The target is a hemerythrin domain-containing protein from a Myxococcales bacterium.

Target sequence: MPHTRSSLDYSKLPEHKFVGATSQPFVGIFKTLVAEHRDLASMIKRLAAAEDAKARAEIFPKLRDQLVAHEQGEMDLLYPLLRERGLTYGLAEQHDRSARKLEVIVGCLSGYSFSNPQWSETAQTLLEVFVQHVEEEEERVFALAQEALGGECAEQVGARYRELKGQVKEWQQGERKV

Starting minibinder: MSITLENLDDWLEEIKELLKEFREYAKKNGIKPPPKEENGFIVMIQYPDLFKKFMKKVEEKMK

In silico complex, binder last:
């Protein structure tokens, strides 16, 4: 299989993350979020490689909308549950700053014209911060969180997340008047 | 201005203060969903014109 050069290489992540943890596969919300990490990573790699405004304009709005829905689900549905549990409270706190970094960088890109000379440097920073965010979640947070919540709760949260994504999509398609 | 790994913490602090202003604005104007402290920025992103206005304030302060 050919390798594409990029600053995010998921082949470096374990197929399973079993160091000090169970060998259980991800289910429910965690399976969904991991799959979304792959989709988001693909878009960010393409965005970081884009050299002209047309390519950036094609990719960035889709990335922004999907990242917003992804982060909204984590902040509204997943992390509140983790904060309620002593075993996972610290994990939720450790990840807040990483998520805020992503939000700030996406915000800066949203404010740039697609021909802004700072675009490439900022997009590369987004990729670097996104890799760190995903590694923290997939290598540490999600395995422990799924153990703490249990499979049934993970499935229920996943169902609520699917509903939330539908609601967010309606807001994004309806255009705000403010 | 370009955001980098080296100046990212400074951006986070300036954004934090702006989000306080945004939350008050959102309450007065009935913006939905209502912003929380932890998601105020991501809510603001869903309002492109408003977001662009507030980000100009951040960029001016970071000069």

All structures and outcomes here are computed, not measured.

The first variant makes three mutations in the binder: Ile31Gln, Val43Lys and Tyr47Glu. Loop residue Ile31 packs against target Val178, Tyr47 against target Arg176 and Val178, and Val43 grazes target Gln72. This variant is predicted to bind more loosely than its parent, the best design so far, and is dropped. No reliable pose emerges, but replacing nonpolar surface with polar and charged groups may undo the packing around Val178.

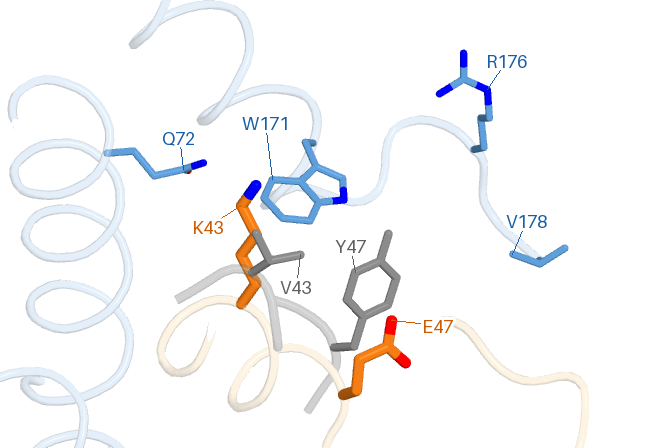
Tyr47Glu and Val43Lys, with old side chains gray, new ones orange, and target Gln72, Trp171, Arg176 and Val178 blue. Each close-up shows one of several predicted models, with close polar atoms joined by dashes; the text follows the consensus of the predictions, so the two can differ.

The next variant combines Glu38Met and Leu50Asn. Glu38 lies at the fringe of target Met75, Arg100 and Glu103, while Leu50, in helix 3, rests on target Val178. With these in place, the binder is expected to bind worse, so the parent stays. The pose is again uncertain, although asparagine would be a poor partner for valine.

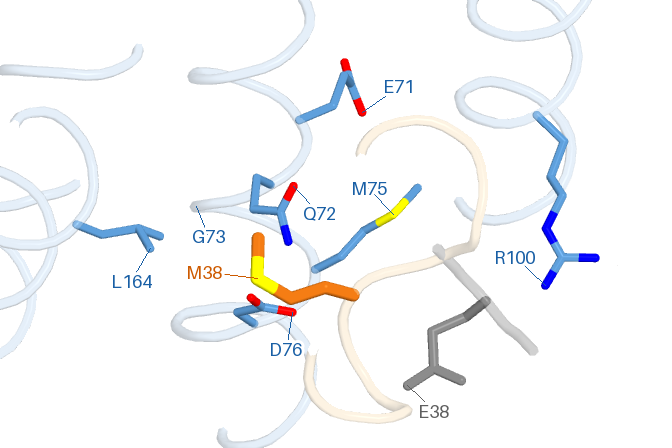
Glu38Met overlaid on the parent's pose, near target Met75, Asp76 and Arg100.

Phe41Trp is paired with Glu59Ile. Phe41, in helix 2, packs against target Glu103, Val104 and Gly107, and Glu59, in helix 3, only brushes target Tyr112. Per the model, the pair greatly boosts affinity, and this variant becomes the parent. The binder shifts so that Trp41 lies against target Leu67, Val68, Glu71, Met75, Leu102 and Glu103, with a backbone hydrogen bond to Gln72. Ile59 covers target Cys108, Gly111 and Tyr112. Both the larger ring and the replacement of a charge with hydrocarbon plausibly bury more nonpolar surface, though their shares cannot be separated.

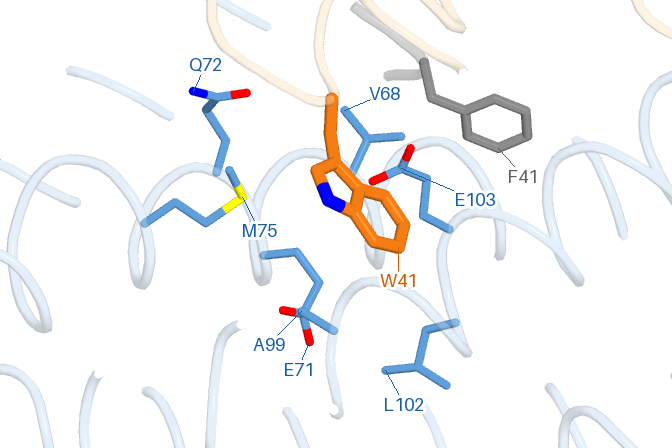
Phe41Trp, with the old binder overlaid on the new pose, among target Val68, Glu71, Met75 and Leu102.

Ser2Ala and Met55Ile come next. Ser2, in the N-terminal loop, touches target Gln118 and hydrogen-bonds to Glu121, while Met55, in helix 3, packs against target Gly107 and Cys108. The model estimates that binding diminishes, and the parent is kept. Ala2 gains a backbone hydrogen bond to Gln118 but loses the bond to Glu121, and Ile55 no longer reaches Cys108. Either loss could contribute.

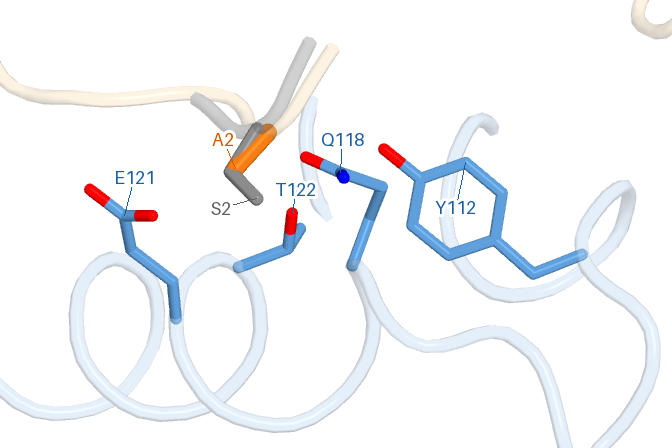
Ser2Ala beside target Gln118 and Glu121.

Another variant joins Met55Ile to Ile45Leu. In helix 2, Ile45 packs against target Arg64 and Val68. The resulting binder is predicted to hold the target far more loosely and is discarded. Leu45 keeps Val68 but trades Arg64 for Val168 and Trp171, while Ile55 again misses Cys108. Leucine branches farther from the backbone than isoleucine and may fit this site less well.

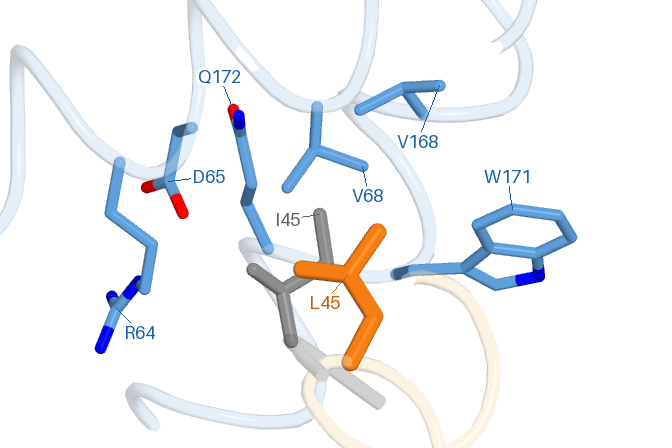
Ile45Leu near target Arg64, Val68, Val168 and Trp171.

Ile45Leu is then combined with Ile15Tyr and Asp49Lys. Ile15, in helix 1, touches target Val104 and makes a backbone hydrogen bond to Arg100, while Asp49 has no lasting target contact. With all three in place, computed binding is about the same, and the parent stands. Tyr15 keeps Val104 and hydrogen-bonds to target Glu103, Leu45 again leaves Arg64, and Lys49 stays clear of the target. A gain at position 15 may offset a cost at 45.

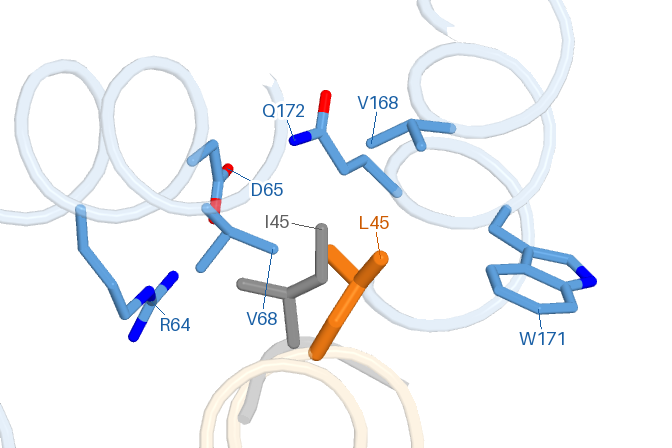
Ile45Leu among target Arg64, Val68, Trp171 and Gln172.

The following variant pairs Ile45Leu with Ile3Val. Loop residue Ile3 packs against target Val104, Ile105 and Cys108, with a backbone hydrogen bond to Thr125. By the model's account, affinity probably falls, so neither mutation is retained. The shorter Val3 loses Val104 and Ile105 but adds a backbone bond to target Thr122, and Leu45 shifts as before. The cost could lie at either site.

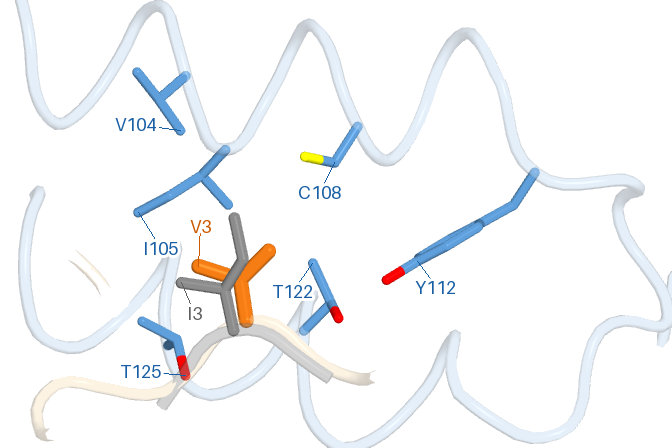
Ile3Val near target Ile105, Cys108, Thr122 and Thr125.

Leu8Val and Glu37Asp each shorten a side chain. Leu8, in helix 1, rests on target Lys101 and Ile105, and loop residue Glu37 on target Trp171. The model estimates a large drop in binding, and the variant is set aside. Val8 retains only Lys101, and Asp37 leaves Trp171, merely skimming target Arg100. Lost reach is a likely cause, and valine is also less favorable in a helix.

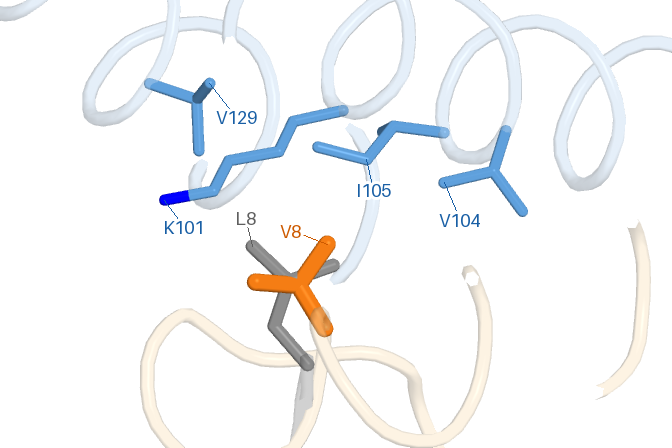
Leu8Val beside target Lys101 and Ile105.

Trp41Asn, Met44Leu and Lys56Thr are made together. Trp41 fills the site around target Leu67, Met75 and Leu102, Met44 in helix 2 touches target Val68 and Glu103, and Lys56 grazes target Gly111. Predicted binding is much looser, leaving the parent in place. The pose shifts, Asn41 has no persistent contact, Leu44 only brushes Glu103, and Thr56 remains peripheral. A small amide probably cannot replace the indole's broad surface, though Leu44 may share the blame.

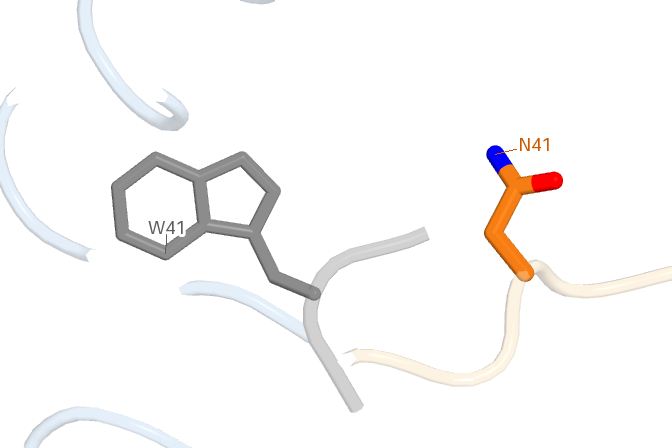
Trp41Asn, with the old binder overlaid on the new pose and no target residue near enough to draw.

The next combination is Ser2Ala, Ile15Tyr and Met55Ile. In the parent, these positions contact target Gln118 and Glu121, Arg100 and Val104, and Gly107 and Cys108, respectively. With these mutations, the binder is expected to bind better, and it becomes the parent. Tyr15 packs against Val104 and Glu103 and hydrogen-bonds to the latter, while Ala2 and Ile55 give up the Glu121 bond and the Cys108 contact. Because those two mutations alone fare worse, the gain points to Tyr15, whose ring can cover nonpolar surface while its hydroxyl suits a carboxylate.

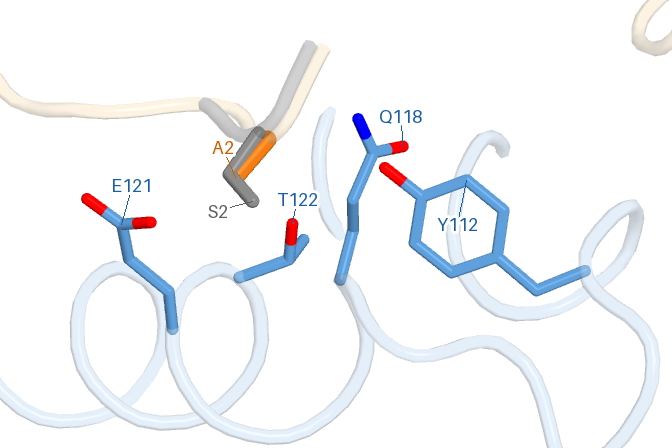
Ser2Ala near target Tyr112, Gln118 and Glu121.

Met44Ala and Ile59Val follow. Met44 now spans target Arg64, Glu103, Val106 and Gly107, and Ile59 covers target Cys108, Gly111 and Tyr112. According to the model, affinity falls sharply, so the parent is retained. Ala44 makes no stable contact and Val59 loses Gly111, suggesting that the smaller side chains leave gaps in the interface.

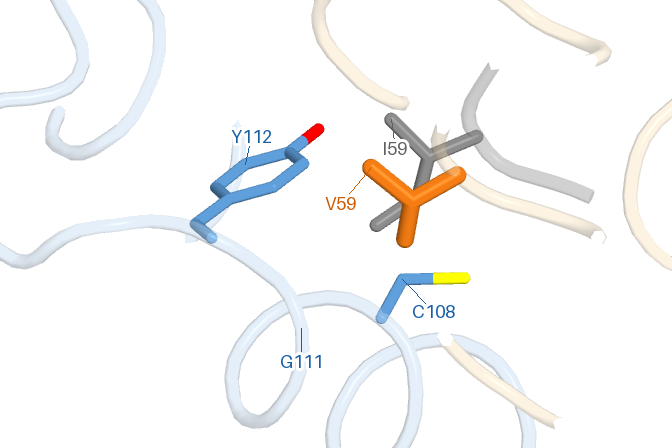
Ile59Val beside target Cys108, Gly111 and Tyr112.

Another variant carries Tyr25Phe, Lys36Gln and Phe51Leu. Tyr25 has no regular target contact in this pose, loop residue Lys36 forms a salt bridge with target Asp76, and Phe51, in helix 3, lies on target Gly107 and Ser110. The model estimates weaker binding, and the mutations are dropped. Phe25 stays off the target, Gln36 touches target Gln72 but offers Asp76 only a hydrogen bond, and Leu51 loses its contacts. Both the charge pair and the flat ring over glycine may matter.

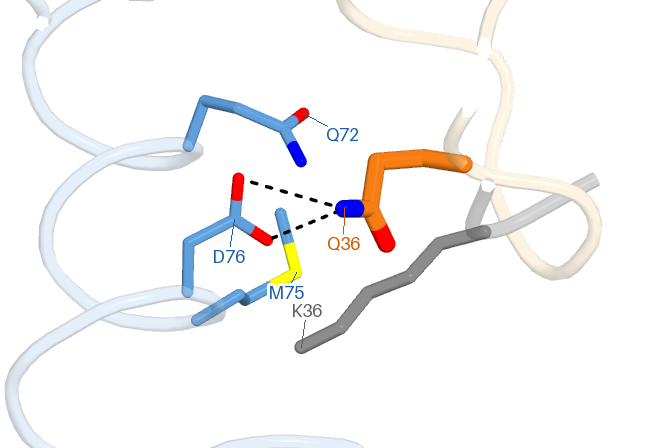
Lys36Gln near target Gln72 and Asp76.

Asn39Ser and Ile42Ser are introduced together. Loop residue Asn39 touches target Met75, and Ile42, in helix 2, touches target Gln72 and Trp171. This variant is predicted to bind much like the parent, which stays. The serines keep Met75 and Trp171, respectively, so bulk appears dispensable here.

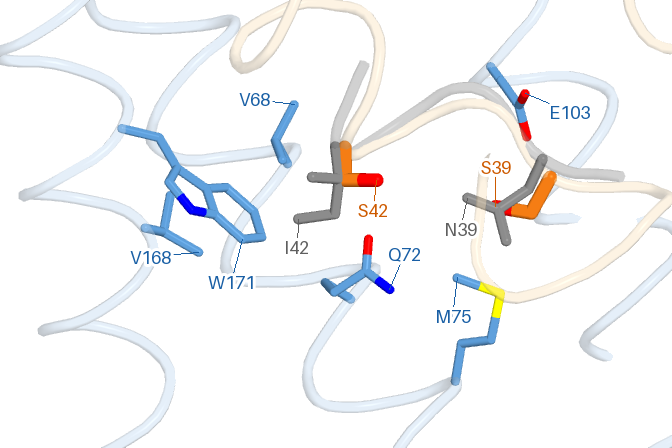
Ile42Ser and Asn39Ser near target Gln72, Met75 and Trp171.

Ile3Val is next paired with Gln46Lys. Ile3 now packs against target Ile105, Cys108 and Thr122, and Gln46, in helix 2, against target Trp171. With both in place, expected binding is essentially unchanged, and neither is adopted. Val3 loses Ile105 but preserves the backbone hydrogen bonds to target Thr122 and Thr125, and Lys46 still touches Trp171. This hints that Leu45 caused the earlier decline with Val3, although the parent differs.

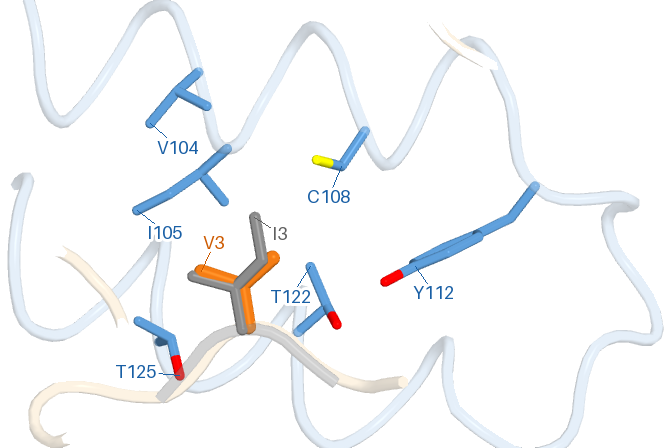
Ile3Val beside target Ile105, Thr122 and Thr125.

Leu5Phe is combined with Lys36Arg. Leu5, in helix 1, skims target Thr125, Glu128 and Val129, while Lys36 pairs with target Asp76. Per the model, affinity hardly changes, and the parent remains. Phe5 packs against target Glu128, Val129 and Gln132, and Arg36 keeps the salt bridge while touching target Gln72. Why the added contacts bring no gain is unclear.

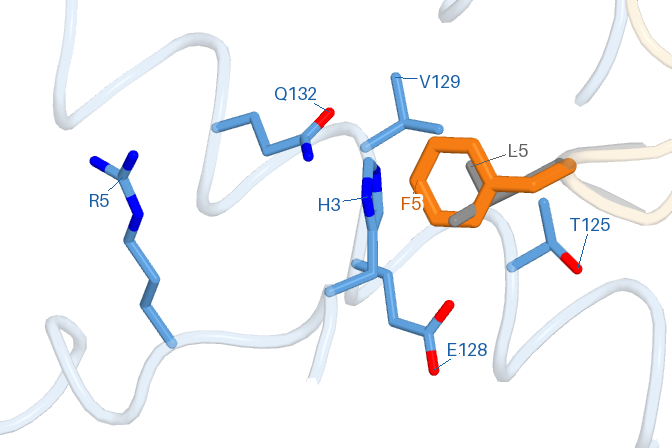
Leu5Phe near target Glu128, Val129 and Gln132.

Tyr15Leu is made with Met44Leu. Tyr15 hydrogen-bonds to target Glu103, and Met44 reaches across target Arg64, Glu103, Val106 and Gly107. The model estimates greatly diminished binding, and the variant is rejected. Leu15 still packs against Glu103 and Val104 but loses the hydrogen bond, and Leu44 touches only target Val68. Methionine's long, flexible chain may fit where branched leucine cannot, although position 44 is never changed alone.

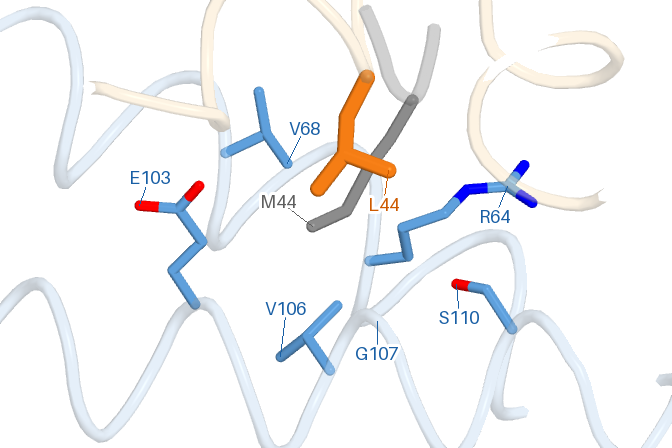
Met44Leu among target Arg64, Val68, Glu103 and Val106.

The best design carries Ser2Ala, Ile15Tyr, Phe41Trp, Met55Ile and Glu59Ile. It has a confidently modelled interface and is predicted to bind far better than the starting binder.

Final sequence: MAITLENLDDWLEEYKELLKEFREYAKKNGIKPPPKEENGWIVMIQYPDLFKKFIKKVIEKMK

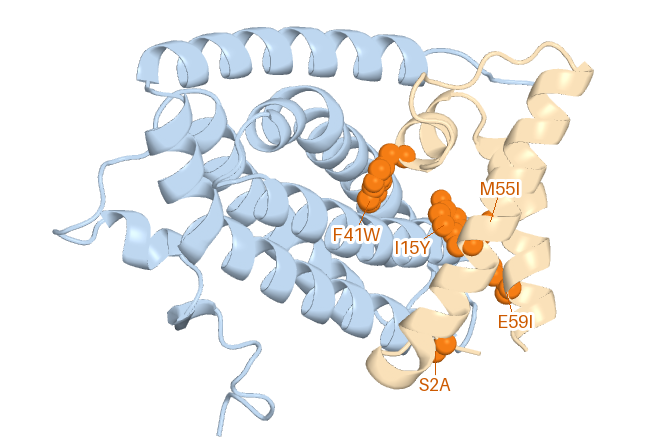
The final complex, with the target pale blue, the binder pale orange and the mutated side chains as orange spheres.

Against this target, the predictions favor a large aromatic at binder position 41, facing target Leu67, Val68, Met75 and Leu102, with methionine at 44 and isoleucine at 45 beside it. They also favor tyrosine at 15 to hydrogen-bond with target Glu103, and isoleucine at 59 over target Cys108, Gly111 and Tyr112. Leu8, Phe51 and a positive charge at 36, opposite target Asp76, appear worth keeping, while positions 3, 5, 39, 42 and 46 tolerate the changes tried. Since the mutations come in groups, most of these preferences are inferences. The predictions argue against shrinking the main packing residues, putting a small polar side chain at 41, or treating leucine as interchangeable with methionine or isoleucine.